Edits to a nanobody directed at a Bacillales adenylate cyclase

The target, adenylate cyclase from Bacillales: MSQELEIEFKNILTPDEFFRLLNELSLTEDSFVTQVNDYFDTESFALKERQSALRIRHKLDRYTLTLKEPHPDGILETHQSLSSYEMQQFKEQQQLPEGDVKTALLQYGVVIDQLNHLGSLTTKRAELPWRSGLLVLDENQYLTITDYELEFEAKEYHKGKQHFEELLQHFSITTRPTLTKIQRFFEAATLL

The starting nanobody, numbered sequentially along its chain: QVQLQESGGGLVQPGGSLRLSCAASGSIDRIAGIGWYRQDPGKGRELVALIFVDIILLYAGSVKGRFTISRDNAKNTVYLEMSSLKPEDTAVYYCNAKVAGRGGGYTEFWGQGTQVTVSS

Modelled complex:
């Protein structure tokens, strides 16, 4: 199955909070993997208007095309692996191979050759299994901004929320409601 | 579920200063971004200044160095300190709050606006 429901909680961190967490969780430079997210939408922002997002993630020499869609209990993610050739054909010639993401885009009435590259966001990411889910520390870089965030990918919304709040309290991290990476990217980009 | 009340607009001479206030109430603990937009007659609203979660401050290039956004968490109020005002700053200024949703989206809430007029 190429679809999954992602339930995640996120909190922006100050640099001091981020580096303190690294130390307390015994994370080192070797714990981090760099990934690059490239975002795509039409000139009329057809995906943004549906609270959706399309990205290609480059990580460990793999390219994954992902469509994110809203869901009452989280984010519905549809994944499609791309070869490096297929990634190039999409970025340069707006051609997309058959797969679940292309099918979903066509069902929205999105014209594939109108999808443009919006920009890139680079993340250094460390992941830890925690409480039947995944704890994630990110250092993100986009435009002229570097930000830090803590994420928790949970299996269930209510327990996940409770666990995340307990973790923030345990480490004395201020609770900060946080927009998604693409939403933060968009807000920063509109000021250029 | 978020209510925003602006105040502090008015008439000011070029080079003057003004302080706008936006009092937030309701479900304010879920606000992920809050800031100010302005609107000229016949045009869309443009972002002036935005605070992401008290840490990241963004300013439009046209106001950078002249305007300062800040937040008083004890009063649940966001301020826009405007100095060195120019006639082109004349607009209706709107407070805007972005409230993060459960499914990764967000909902925007708007105040009713406050008029700022810069003229001799």
């Amino acid at each position: 199955m190429s679809q999954e429901l992602e339930i995640e909680f996120k909190n922006i961190l100050t640099p001091d909070e981020f580096f303190r967490l690294l130390n307390e969780l015994s994370l080192t430079e070797d714990s981090f993997v760099t990934q690059v997210n490239d975002y795509f939408d039409t000139e009329s922002f057809a995906l943004k208007e549906r609270q959706s997002a399309l990205r290609i993630r480059h990580k460990l020499d793999r390219y994954t095309l992902t469509l994110k869609e809203p869901h009452p209990d989280g984010i519905l993610e549809t994944h499609q692996s791309l070869s490096s050739y297929e990634m190039q054909q999409f970025k340069e010639q707006q051609q997309l191979p058959e797969g679940d993401v292309k099918t979903a885009l066509l069902q929205y009435g999105v014209v594939i050759d109108q999808l443009n590259h919006l920009g890139s966001l680079t993340t250094k990411r460390a992941e830890l299994p925690w409480r039947s889910g995944l704890l994630v520390l990110d250092e993100n870089q986009y435009l002229t901004i570097t930000d830090y965030e803590l994420e928790f990918e949970a299996k269930e919304y209510h327990k996940g929320k409770q666990h995340f709040e307990e973790l923030l309290q345990h480490f004395s991290i201020t609770t900060r409601p946080t927009l998604t990476k693409i939403q933060r990217f968009f807000e920063a980009a509109t000021l250029l | 579920q978020v209510q925003l009340q602006e105040s502090g607009g008015g008439l000011v001479q070029p080079g003057g200063s003004l302080r706008l206030s936006c009092a937030a109430s309701g479900s304010i603990d879920r606000i992920a971004g809050i800031g100010w937009y302005r609107q000229d007659p016949g045009k869309g609203r443009e972002l002036v200044a935005l605070i992401f979660v008290d840490i990241i401050l963004l300013y439009a290039g046209s106001v950078k160095g002249r305007f300062t956004i800040s937040r008083d968490n004890a009063k649940n109020t966001v301020y826009l300190e405007m100095s060195s005002l120019k006639p082109e700053d004349t607009a209706v200024y709107y407070c805007n709050a972005k409230v993060a949703g459960r499914g990764g989206g967000y909902t925007e809430f708007w105040g009713q606006g406050t008029q700022v007029t810069v003229s001799s």

Nothing was measured in a laboratory: the structures were predicted, and each effect was judged from a computed score.

Round 1. With serine in place of Gly103, in the nanobody's CDR3, predicted binding was essentially unchanged. The glycine had only grazed the target's Pro70, His71, Gly74 and Ile75, whereas serine rested against Pro70 and hydrogen-bonded to the His71 backbone. That exposed bond may have gained little over one to water. The starting design remained the current lead.

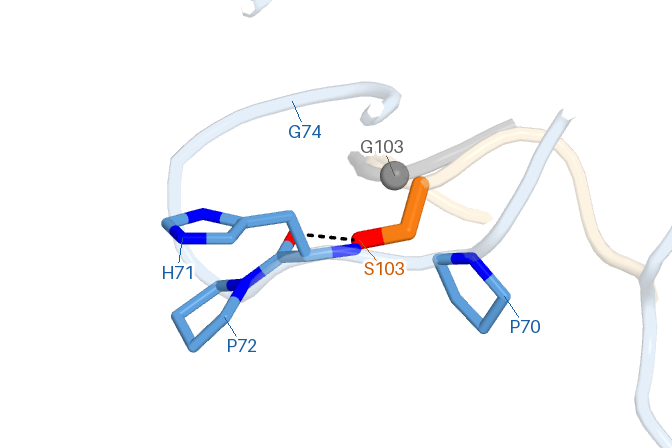
Serine in place of Gly103 near target Pro70 and His71, with the old side chain gray, the new one orange and target residues blue. These views use one predicted model apiece and draw its polar contacts as dashes; a bond that most other predictions lack is treated as absent in the text.

Round 2. Phenylalanine in place of Lys98, in CDR3, made the nanobody far less likely to bind, by the model. The lysine had lain against the target's helical Glu187 and formed a salt bridge with it. The variant could not be placed reliably, so its contacts were unknown, but a bulky, uncharged ring was presumably a poor partner for that carboxylate. Lysine stayed.

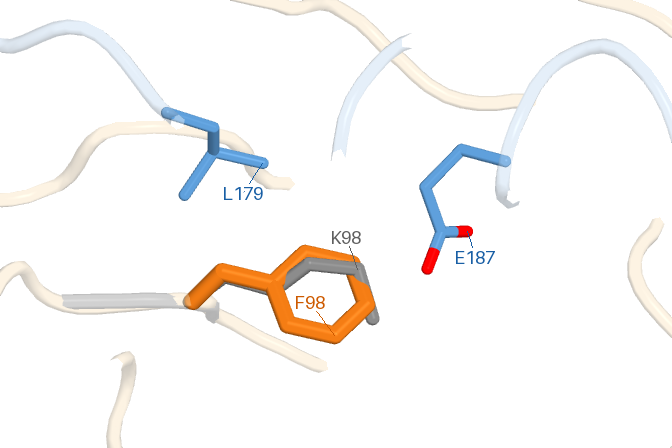
Phenylalanine in place of Lys98, laid onto the earlier design's pose beside target Leu179 and Glu187.

Round 3. Threonine in place of Gly33, in CDR1, was predicted to boost binding. Glycine had made no lasting contact, while threonine both touched and hydrogen-bonded to the target's Glu187, probably satisfying the acid more fully. Elsewhere, the nanobody's Leu47 gained contact with target Thr190, and its Ile56 and Leu58 lost contact with target Asp147 and Glu187, respectively. This variant became the current lead.

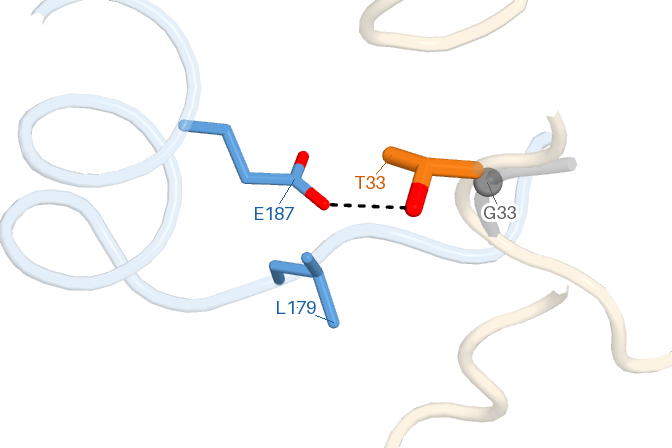
Threonine in place of Gly33, with target Leu179 and Glu187.

Round 4. The design with valine in place of Ile55, in CDR2, was superior by the score. Isoleucine had packed against the target's Ile12, Thr14 and Arg176, but the shorter valine only brushed Thr14. The nanobody's Arg102 also lost its hydrogen bond to the backbone of target Pro72 and its salt bridge with Asp73. These losses did not explain the improvement. Valine was carried forward.

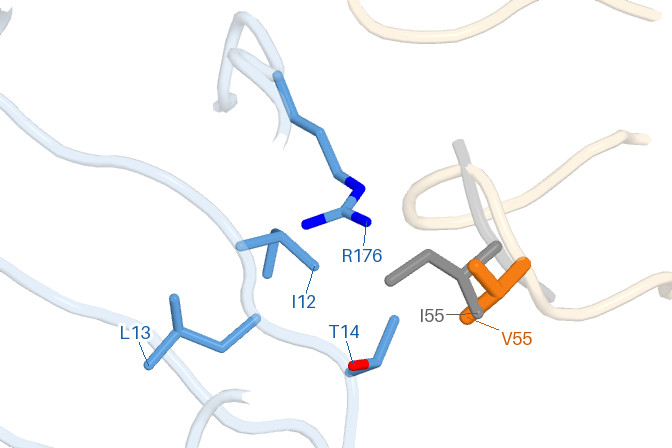
Valine in place of Ile55, with target Ile12, Leu13, Thr14 and Arg176.

Round 5. Arginine in place of Phe52, in CDR2, left the nanobody more likely to bind, by the model. The ring had sat against the target's Tyr142, Ile145, Arg184 and Glu187. Arginine formed salt bridges with Asp147 and Glu187 and hydrogen bonds with Tyr142 and the Arg184 backbone, while still touching Arg184. Pairing with both acids apparently outweighed that neighboring positive charge. Packing also shifted nearby, with the nanobody's Val53 and Val55 reaching target Arg176. The edit joined the current lead.

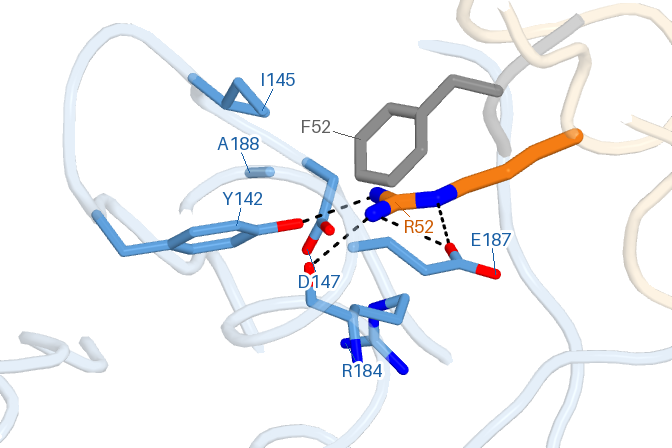
Arginine in place of Phe52, among target Tyr142, Ile145, Asp147, Arg184, Glu187 and Ala188.

Round 6. Asparagine in place of Arg102, in CDR3, scored about level with the current lead. Both side chains lay against the target's Tyr157, and asparagine added a hydrogen bond to it. A positive charge therefore seemed dispensable here, although the amide offered no net advantage. Arginine was retained.

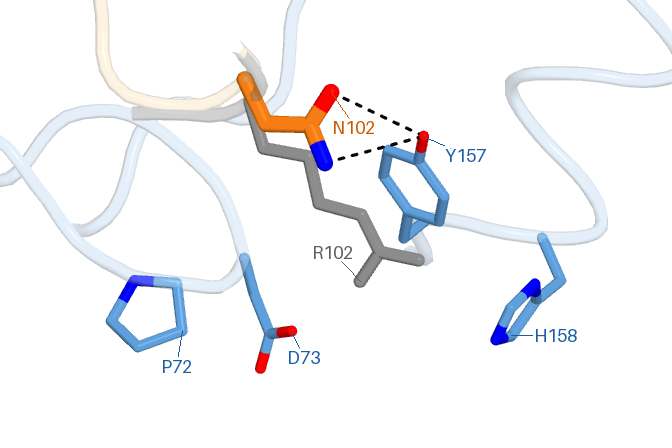
Asparagine in place of Arg102, with target Pro72, Asp73, Tyr157 and His158.

Round 7. With asparagine in place of Gly104, also in CDR3, the design was inferior by the score. The backbone at this position kept its hydrogen bond to the target's Gln183, and the new side chain met Gln51. However, the nanobody's Tyr106 lost its backbone hydrogen bond to target Gln51 and its contact with Leu179, and the nanobody's Asp54 lost a salt bridge with target Arg176. Accommodating the amide may have shifted the wider interface. Glycine was kept.

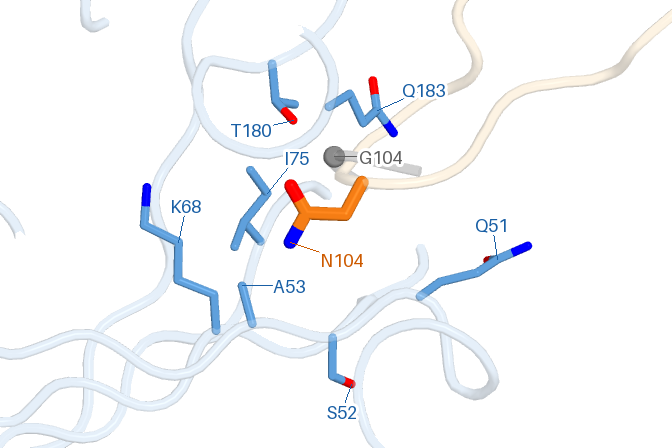
Asparagine in place of Gly104, with target residues including Gln51, Ile75 and Gln183.

Round 8. Valine in place of Leu50, in CDR2, together with valine in place of Ala100, in CDR3, was predicted to boost binding. Position 50 touched the target's Glu187 both before and after. Ala100 had only skimmed target Thr178 and Leu179, whereas valine settled against the nonpolar Pro177 and Leu179. The nanobody's Thr33 and Val55 also gained contact with target Leu179 and Thr14, respectively. Neither edit could be credited alone, and both entered the current lead.

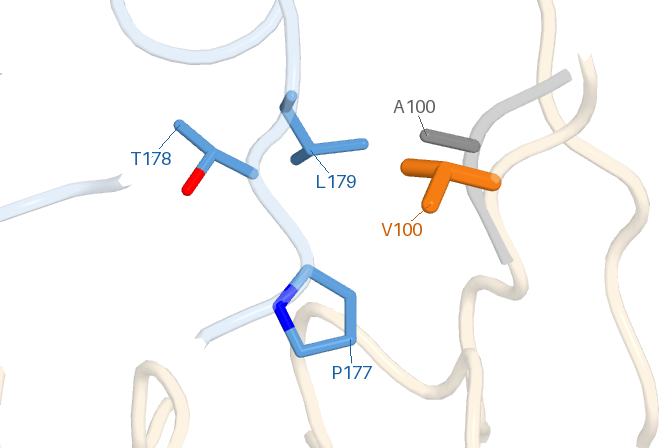
Valine in place of Ala100, with target Pro177, Thr178 and Leu179.

Round 9. Valine in place of Ala32, in CDR1, was predicted to diminish binding sharply. Both residues lay against the target loop of Pro177, Thr178 and Leu179. Although the nanobody's Asp54 gained contact with target Ile12, its Thr33 lost Leu179, and its Arg52 lost both its packing and its hydrogen bond with target Arg184. Alanine probably filled the available space already, so that a branched side chain displaced its neighbors. The edit was discarded.

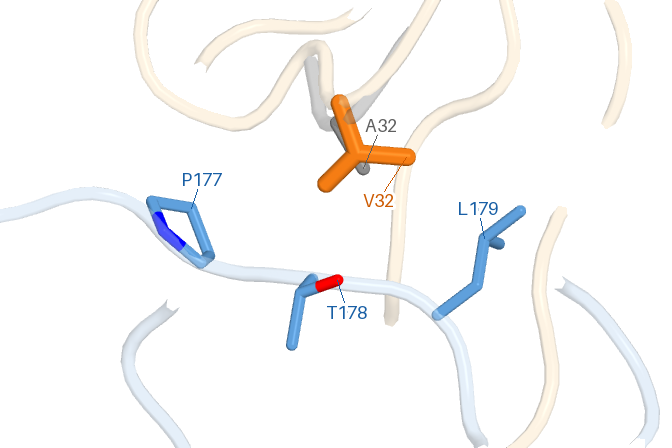
Valine in place of Ala32, beside target Pro177, Thr178 and Leu179.

Round 10. Threonine in place of Val100 made no appreciable difference to predicted binding. Valine's packing against the target's Pro177 and Leu179 gave way to glancing contact with those residues and Thr178. Since a similarly shaped polar residue did about as well, close hydrophobic contact here appeared inessential. The current lead kept valine.

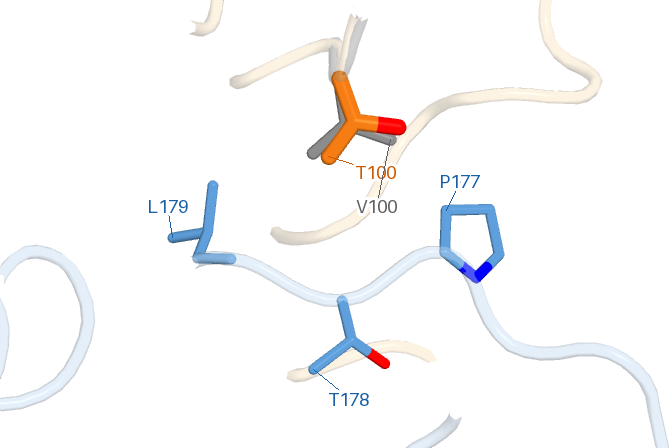
Threonine in place of Val100, with target Pro177, Thr178 and Leu179.

Round 11. By the model, a nanobody with leucine in place of Asp54, in CDR2, was much less likely to bind. Aspartate had formed a salt bridge with the target's Arg176, while leucine found no stable partner. Losing the charge pair was the likely cause, as a hydrocarbon side chain cannot complement a guanidinium group in that way. Aspartate was retained.

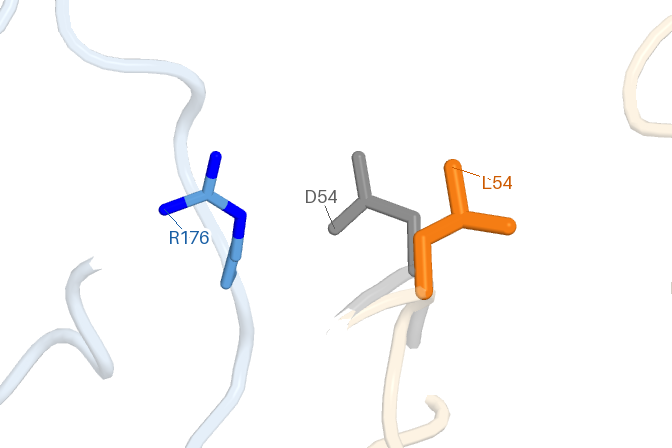
Leucine in place of Asp54, near target Arg176.

Round 12. Tryptophan in place of Tyr106, in CDR3, proved inferior by the score. Like tyrosine, it lay against the target's Leu179 and Gln183 and hydrogen-bonded through its backbone to Gln51. The nanobody's Lys98, however, lost its salt bridge with target Glu187. The larger ring thus gained no new partner and may have disturbed a valuable one. Tyrosine stayed.

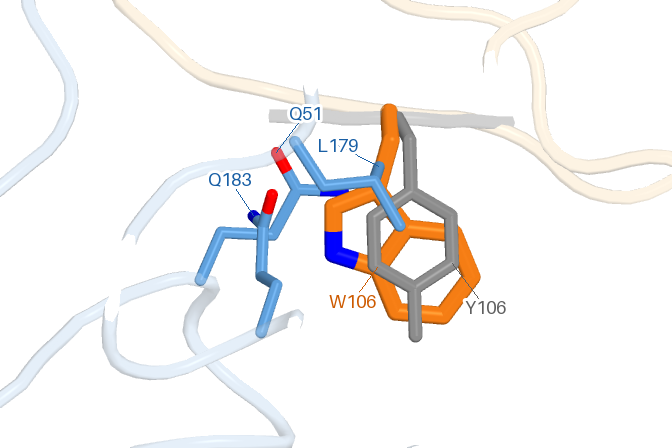
Tryptophan in place of Tyr106, with target Gln51, Leu179 and Gln183.

Round 13. Phenylalanine in place of Tyr59, in CDR2, combined with proline in place of Gly104, left the likelihood of binding about the same, by the model. Position 59 remained marginal, grazing the target's Leu191 and now Leu192. Proline packed against target Pro70 and Ile75 and preserved the backbone hydrogen bond to Gln183. Meanwhile, the nanobody's Arg102 lost a salt bridge with target Asp73, which had reappeared in the current lead, and its Tyr106 lost the bond to Gln51. Gains and losses may have cancelled, but in this pairing position 104 evidently did not require glycine. Neither edit was adopted.

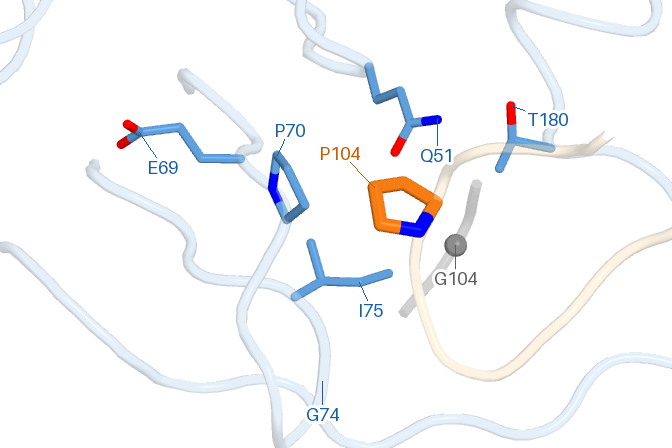
Proline in place of Gly104, with target residues including Gln51, Pro70 and Ile75.

Round 14. Tyrosine in place of Asp29, in CDR1, along with threonine in place of Gly103, neither boosted nor diminished predicted binding noticeably. Either residue at position 29 made only faint contact with the target's Pro177. Threonine exchanged glycine's light contacts for packing against target Pro72, while the nanobody's Tyr106 lost its bond to Gln51. As in round 1, position 103 seemed to accept a small polar side chain without benefit. The current lead was unchanged.

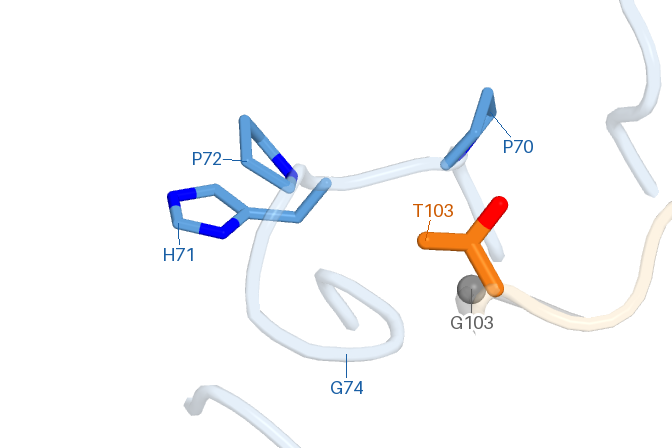
Threonine in place of Gly103, with target Pro70, His71, Pro72 and Gly74.

Round 15. Glutamine in place of Asp54 was predicted to diminish binding. The salt bridge with the target's Arg176 disappeared, and no persistent contact replaced it. The penalty was smaller than with leucine, but together the two results suggested that this position needed a negative charge and that polarity alone was insufficient. Aspartate was kept.

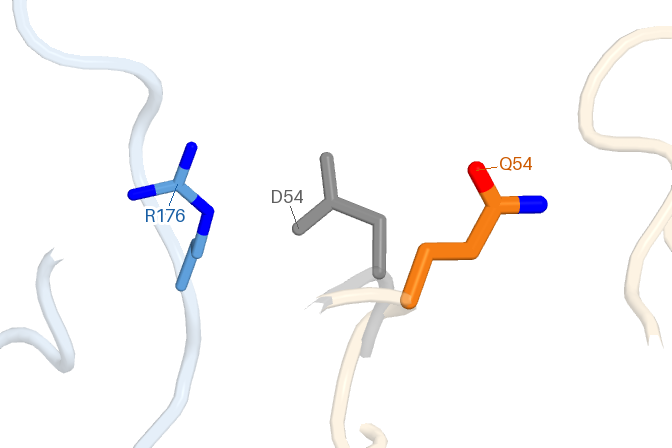
Glutamine in place of Asp54, near target Arg176.

The best design overall came from round 8 and carried the edits to Thr33, Val50, Arg52, Val55 and Val100. It was far superior to the starting nanobody by the score, and its interface was predicted with confidence.

Its sequence was: QVQLQESGGGLVQPGGSLRLSCAASGSIDRIATIGWYRQDPGKGRELVAVIRVDVILLYAGSVKGRFTISRDNAKNTVYLEMSSLKPEDTAVYYCNAKVVGRGGGYTEFWGQGTQVTVSS

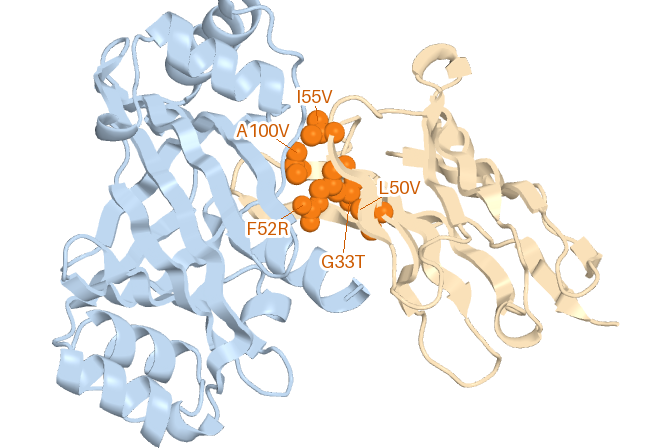
The final complex, with the target pale blue, the nanobody pale orange and side chains that differ from the start as orange spheres.

The predictions favored a binder that complemented the target's charges. Target Glu187 was central, engaged by a lysine at nanobody position 98, a threonine hydroxyl at 33 and an arginine at 52 that also reached target Asp147. Target Arg176 called for an acid at position 54. Around these pairs, the model preferred compact side chains: alanine at 32 against the target's Pro177 to Leu179 loop, valine at 55, and valines at 50 and 100, which were introduced only together. Tyrosine at 106 covered target Leu179 and Gln183, while the untested Leu47 and Leu58 lay against the helix bearing target Leu191.

The edits to avoid, by the same predictions, were uncharged replacements at 54, an aromatic ring at 98, extra bulk at 32 or 106, and asparagine at 104. Positions 102 and 103 tolerated the changes tried, but their added hydrogen bonds brought no predicted gain.